Scientist: The target is a bacterial polymerase beta nucleotidyltransferase domain-containing protein: MFDTSILDEAIRARRQRLAAEQAELFDCVRRTLLELRESLGIEAAYIVGSLRSPDSWRESSDIDVAVGGCSPVVLELMKKLEDATGRVVDVIDLDRHPSPQSFTQSGVKVYG

The starting nanobody, numbered sequentially along its chain, is: QLQLVESGGGLVQAGGSMRLSCAASGTFNIDRMGWHRQAPGKQRELVARIYKGTPHYDDSVKGRFTISRDNTKNTVYLQMNSLKVEDTAVYYCAALVLSPAYARYKKLYWGQGTQVTVSS

Modelled complex:
Amino acid sequence: MFDTSILDEAIRARRQRLAAEQAELFDCVRRTLLELRESLGIEAAYIVGSLRSPDSWRESSDIDVAVGGCSPVVLELMKKLEDATGRVVDVIDLDRHPSPQSFTQSGVKVYG
Amino acid sequence: QLQLVESGGGLVQAGGSMRLSCAASGTFNIDRMGWHRQAPGKQRELVARIYKGTPHYDDSVKGRFTISRDNTKNTVYLQMNSLKVEDTAVYYCAALVLSPAYARYKKLYWGQGTQVTVSS
């Protein structure tokens, strides 16, 4: 019978690292979106996708945000988010999306 | 993969003019294009963007710079007039690709940059 204690500890350590990373990125994205509310005139912002929970965050995960009032300033918005996180950030435009409620109902509201 | 190639940079005296071009290669749905610049020791900052024919300019360049886009060539231009020493920077072309089915901006694409140097 093989001893699985080393594998179990490795799994636990990976989950702890991912949860810590998720928490740090979540706070970073939230703070950045709050700053951009005034400077760019963003009307609404939600954290969506896998960043919502430490349990859903993986090494390959992208950062997803859903944003209202972003079309005039989306270049600045995406640059600021990439600069702050060092990550590729997908932006869902709530004003153009055919079903924005799928994001505002399930997302974590930052404001709006 | 989208590639952006800037051209037109170089050395110019203060008060002069220069025109930058940026051509996008590939068959992507490019939602908008713009120009950013990075002066030595500073962050890359917006200069101008164009969306559906409507331009927007940073306050520091309003009235001096003009952005335009040729959608048939996926090319954006920046006409820079009344250049100042403060305009010295590496100028980067930027583009956003939109997925129409999801109203999603997936990646901000950057060119390699072109140096603009304004001497007094």

All structures and binding outcomes here come from computation, and none is a laboratory measurement.

What happens with L to Y at position 96, in the binder's CDR3?

Colleague: That mutant ranks far worse than the starting design, which remains our template. Binder L96 rests against a hydrophobic patch formed by the target's helical V74, L75 and M78. With tyrosine there is no reliable bound model, possibly because the ring is too large for the space.

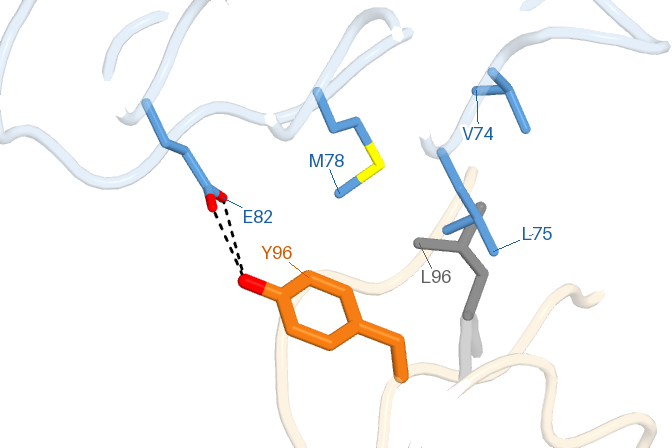
L to Y at position 96, with the old side chain gray, the new one orange, and target V74, L75, M78 and E82 blue. Dashes in these pictures mark polar contacts in a single prediction; the text follows the consensus of the predictions, so the two can differ.

Scientist: And L to D at position 108, further along CDR3?

Colleague: It is expected to reduce affinity sharply. The leucine lies against target M78 and K79, whereas the aspartate mutant cannot be placed with confidence. A nearby lysine might seem to invite an acid, but the site probably needs nonpolar contact with the methionine and the lysine's carbon chain.

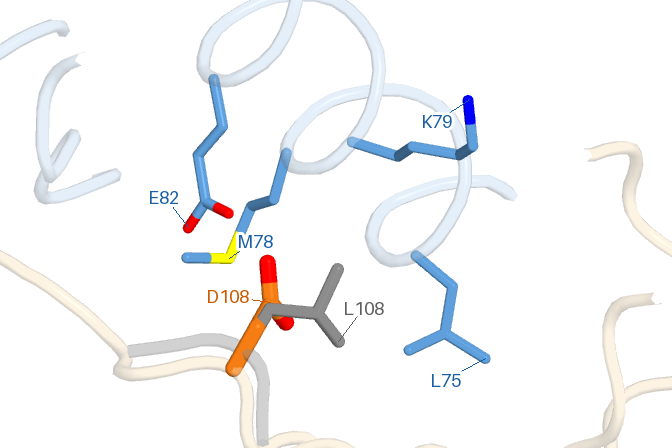
L to D at position 108, overlaid on the template's pose beside target L75, M78, K79 and E82.

Scientist: What about R to V at position 32, in CDR1?

Colleague: This far outperforms the template in silico and replaces it. The arginine hydrogen-bonds to the backbone of target S71 and contacts V74 and L75, but sits close to the positive R96. Valine keeps the L75 contact, and relief of that repulsion may explain the gain. Binder Y51 also settles against target S71 and P72, although binder Y105 loses its hold on D93.

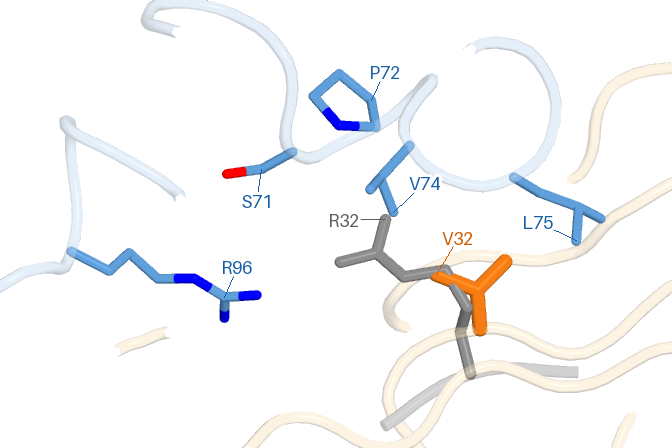
R to V at position 32, with target S71, P72, V74, L75 and R96.

Scientist: How does R to P at position 49, in CDR2, fare?

Colleague: It ranks worse. Binder R49 forms a salt bridge with target E76, hydrogen-bonds to the P72 backbone and leans on L75 and E76. Proline only grazes L75, so the missing polar bonds are the likely cost.

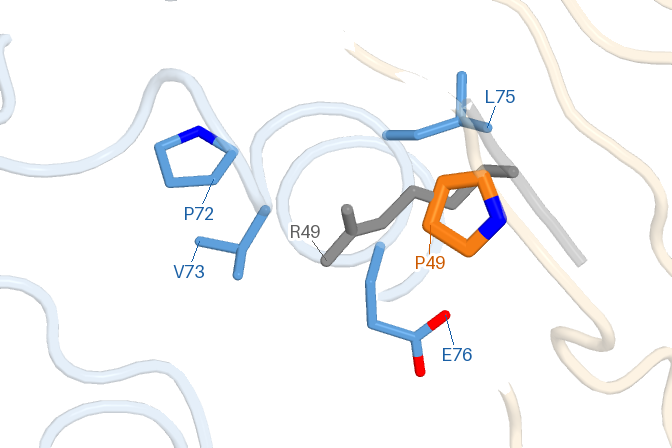
R to P at position 49, with target P72, V73, L75 and E76.

Scientist: Suppose we pair K to R at position 52, in CDR2, with L to V at position 108?

Colleague: Predicted binding is essentially unchanged, and the template stays. Binder K52 sits near the like-charged target R96, while arginine finds no lasting partner. At 108, leucine contacts target L75 and K79 in this template, and valine contacts L75 and M78. A smaller hydrophobic residue seems tolerable there, at least in this pairing.

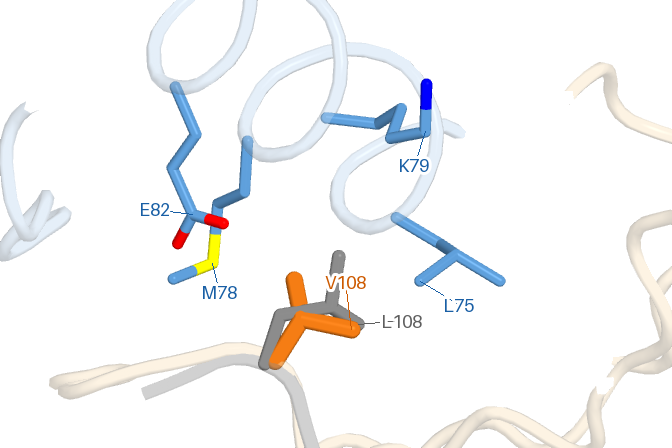
L to V at position 108, with target L75, M78, K79 and E82.

Scientist: And K to E at position 52 alone?

Colleague: It ranks about level with the template and is not kept. Reversing the charge removes a positive group from beside target R96, but the glutamate forms no stable contact in this mutant.

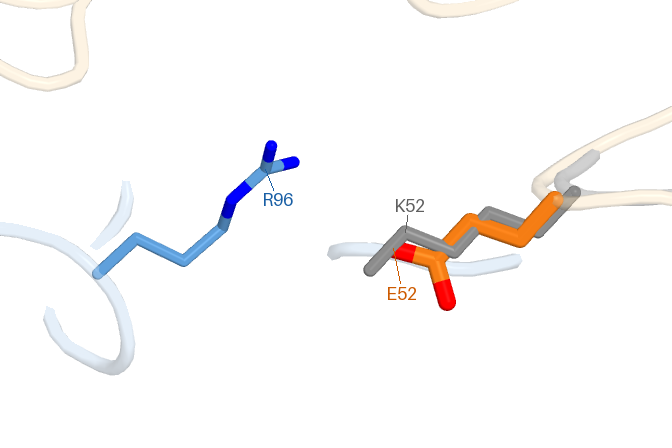
K to E at position 52, with target R96.

Scientist: What comes of R to F at position 104 with K to T at position 107, both in CDR3?

Colleague: The pair is predicted to impair binding severely. Binder R104 makes salt bridges to D64 and D90 on the target's strands and rests on I92, while binder K107 only brushes M78. The mutant has no dependable binding mode. Phenylalanine cannot form those bridges, but this pair doesn't separate the two changes.

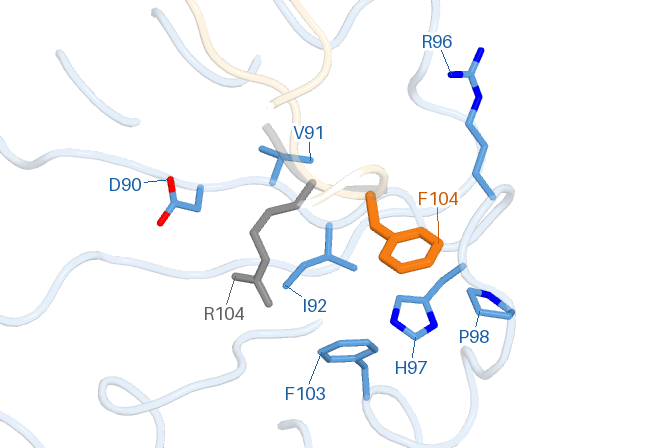
R to F at position 104, with target residues including D90, V91, I92 and H97.

Scientist: Then what does K to T at position 107 do by itself?

Colleague: It also ranks far worse. Lysine and threonine both make only glancing contact with target M78, so the contacts don't explain the drop. It does mean we cannot pin the previous result on the phenylalanine.

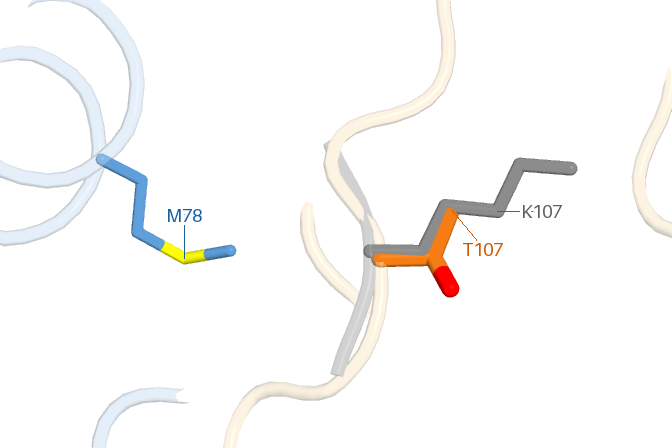
K to T at position 107, with target M78.

Scientist: Take K to E at position 52 together with CDR3 changes: S to D at position 99, K to E at position 106 and K to R at position 107.

Colleague: That combination is expected to enhance affinity, and it becomes the template. Binder E52 now forms a salt bridge with target R96, and R107 lies against target V88. Position 99 has no persistent contact before or after. Position 106 gives up its salt bridge to target D90 and merely skims V88 to D90, while binder R104 loses its bridge to D64. The new contacts may outweigh those losses, but no single change can take the credit.

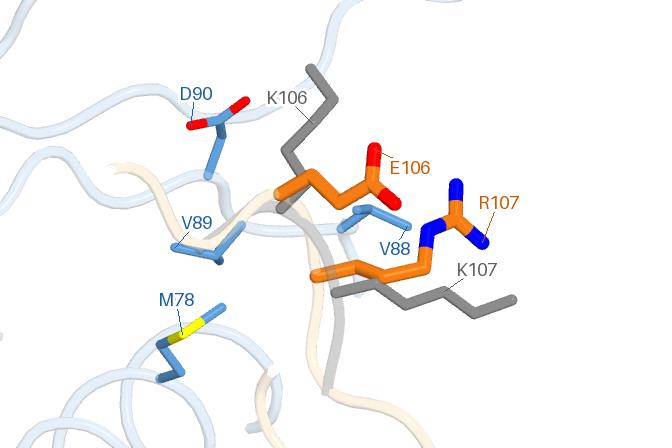
K to E at position 106 and K to R at position 107, with target M78, V88, V89 and D90.

Scientist: Within CDR3, how about D to N at position 99, Y to S at position 102, A to Y at position 103 and L to R at position 108?

Colleague: This mutant underperforms badly in silico. Positions 99 and 102 contribute little contact either way. Binder Y103 keeps alanine's backbone hydrogen bond to target D93 and reaches P98, and binder R108 adds a salt bridge to E82. However, binder E52 loses its bridge to R96, and binder R44 and R49 lose packing against K79 and L75. The larger side chains may unsettle the overall fit despite their local gains.

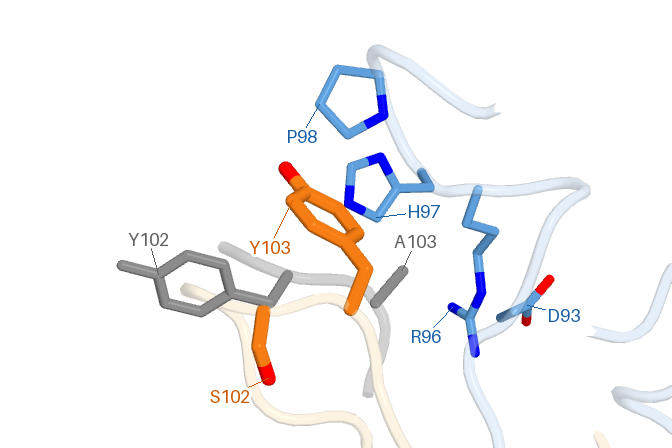
A to Y at position 103 and Y to S at position 102, with target D93, R96, H97 and P98.

Scientist: And L to N at position 98, Y to S at position 102, Y to P at position 105 and L to I at position 108?

Colleague: It ranks far below the template, with no trustworthy model of the complex. In the template, binder L98 contacts target R96, Y102 is peripheral, and L108 covers target L75 and K79. Binder Y105 sits on V74 and M78, hydrogen-bonds to R96 and pairs its backbone with V91. Proline lacks both the aromatic ring and the backbone NH, making it a plausible but unproven cause.

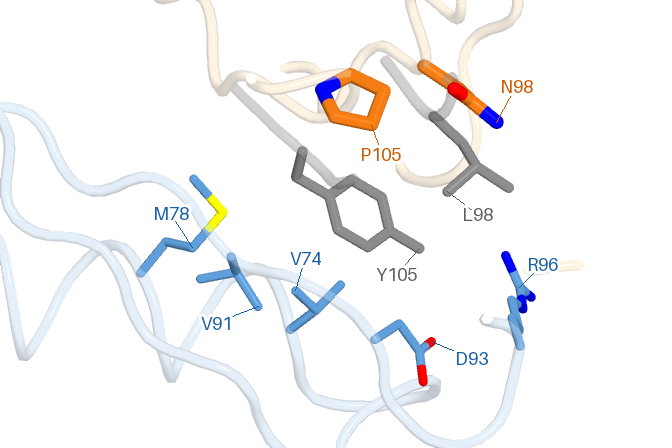
Y to P at position 105 and L to N at position 98, overlaid on the template's pose beside target V74, M78, V91, D93 and R96.

Scientist: What about just R to P at position 104?

Colleague: A large loss of affinity is predicted. The arginine lies along target D90 and I92 and forms a salt bridge with D90, while the mutant's placement is uncertain. Proline removes the charge and may also distort the backbone that runs beside the target's strand.

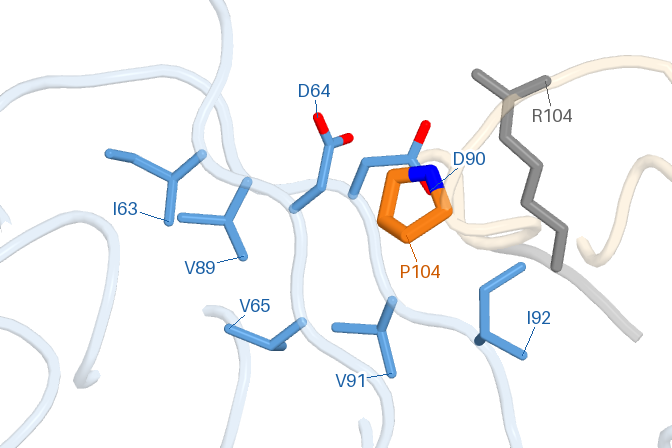
R to P at position 104, overlaid on the template's pose near target D64, D90, V91 and I92.

Scientist: And R to G at position 104?

Colleague: That too ranks far worse, again without a convincing bound arrangement. Glycine has no side chain to reach target D90 or I92. Since flexible glycine and rigid proline both fare poorly, the arginine side chain itself probably matters.

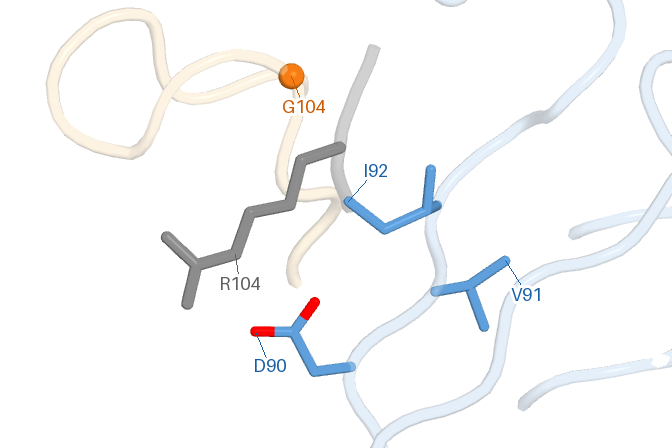
R to G at position 104, overlaid on the template's pose beside target D90, V91 and I92.

Scientist: Consider changes across the loops: D to G at position 31, H to D at position 56, L to M at position 96 and L to N at position 98.

Colleague: Together they are predicted to impair binding greatly, and no reliable complex emerges. In the template, binder D31 forms a salt bridge with target R96, L98 rests against that same arginine, and L96 meets the hydrophobic patch. Binder H56 grazes target E76, so an aspartate there could be repelled. Any of these changes might contribute.

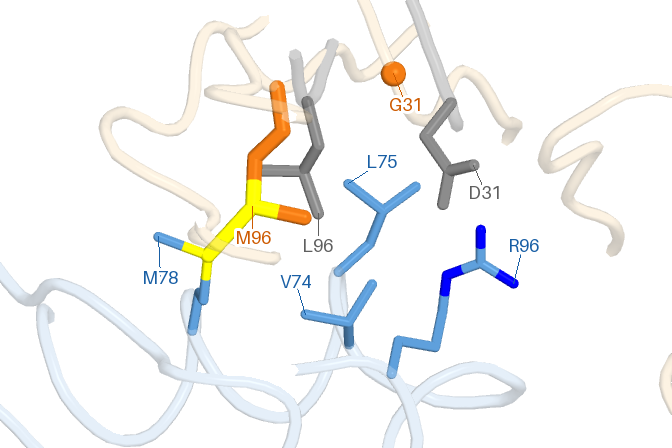
L to M at position 96 and D to G at position 31, with target V74, L75, M78 and R96.

Scientist: How does Y to W at position 51, in CDR2, do with L to R at position 108?

Colleague: It underperforms by a wide margin in silico, and its position on the target is unresolved. Binder Y51 lies against S71 and P72 and hydrogen-bonds to R96, while binder L108 contacts L75 and K79. Tryptophan adds bulk and lacks the hydroxyl, and arginine brings a positive charge toward target K79. Both mutants carrying R108 rank poorly, though neither isolates it.

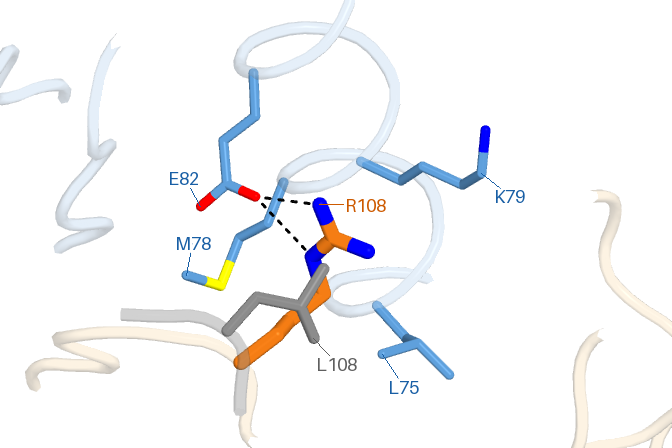
L to R at position 108, with target L75, M78, K79 and E82.

Scientist: What of L to A at position 96 with Y to N at position 102?

Colleague: This pair is predicted to improve binding and becomes the template. Alanine only skims target V74 and L75, where leucine presses against them and M78. Position 102 stays in faint contact with target I92 and H97. Nearby, binder V32 gains contact with V74, A94 with L75, and R49 with E76, while binder H36 and R49 release L75. A smaller residue may let its neighbors settle onto the helix, though the two changes cannot be disentangled.

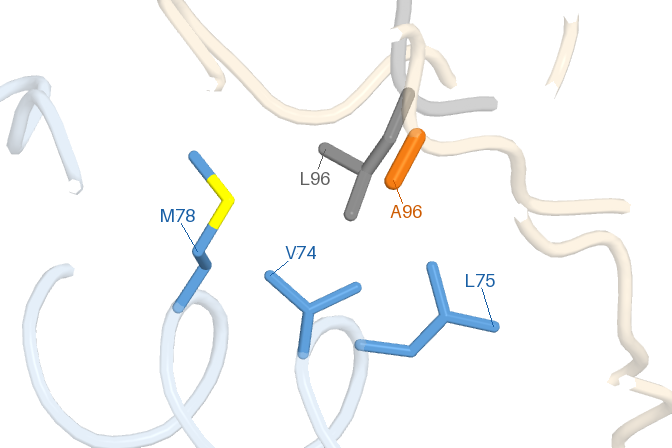
L to A at position 96, with target V74, L75 and M78.

Scientist: And V to Y at position 32, Y to F at position 51, A to G at position 103 and E to N at position 106?

Colleague: That mutant ranks far worse. Binder Y32 adds contacts with target S71 and P72, including a hydrogen bond to the S71 backbone, while F51 and N106 keep their predecessors' contacts. Binder G103, however, loses the backbone hydrogen bond to D93 and the packing against R96 and H97. Binder Y105 also loses packing on V91, and A94 on L75. Looser strand pairing is a reasonable guess, but the other changes may share the blame.

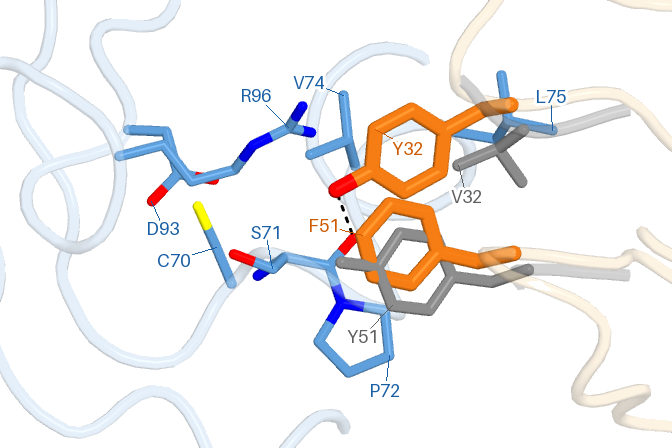
V to Y at position 32 and Y to F at position 51, with target residues including S71, P72, V74, L75 and R96.

Scientist: Which design ranks best overall?

Colleague: The current template, which ranks far above the start and carries V32, E52, A96, D99, N102, E106 and R107: QLQLVESGGGLVQAGGSMRLSCAASGTFNIDVMGWHRQAPGKQRELVARIYEGTPHYDDSVKGRFTISRDNTKNTVYLQMNSLKVEDTAVYYCAAAVLDPANARYERLYWGQGTQVTVSS

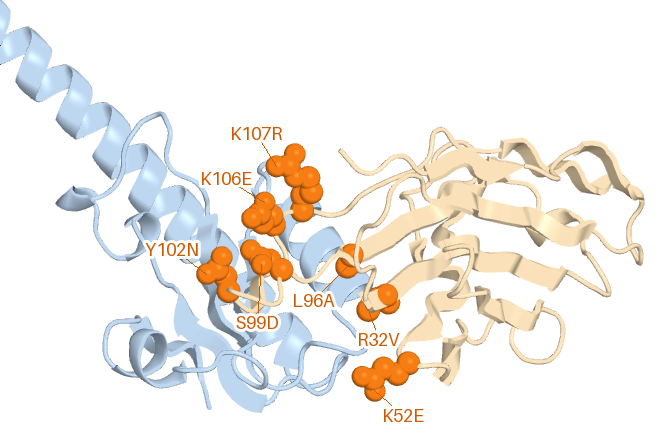
The whole final complex, with the target pale blue, the binder pale orange, and side chains that differ from the start as orange spheres.

Scientist: So what does this target want from a binder?

Colleague: The predictions favor a CDR3 that pairs with the target's strand, with binder A103 and Y105 making backbone hydrogen bonds to D93 and V91. Between them, they favor arginine at 104, facing the target's acidic D64 and D90.

On the target's helix, they favor nonpolar cover for V74, L75, M78 and the stem of K79. That comes from the binder's aromatic Y105 and W110, compact V32 and A94, and an aliphatic residue at 108, with a small residue at 96 in the best design. Binder R49 supplies a positive partner for target E76, while binder Y51 covers S71 and P72.

Around target R96, they favor acidic or neutral binder residues, such as D31 and L98. The salt bridge from binder E52 comes and goes, and is absent from the final model.

They disfavor arginine at binder position 32, tyrosine at 96, aspartate and possibly arginine at 108, proline at 49, and proline or glycine at 104. Lysine or arginine at 107 is also preferred to threonine, for reasons the contacts leave open.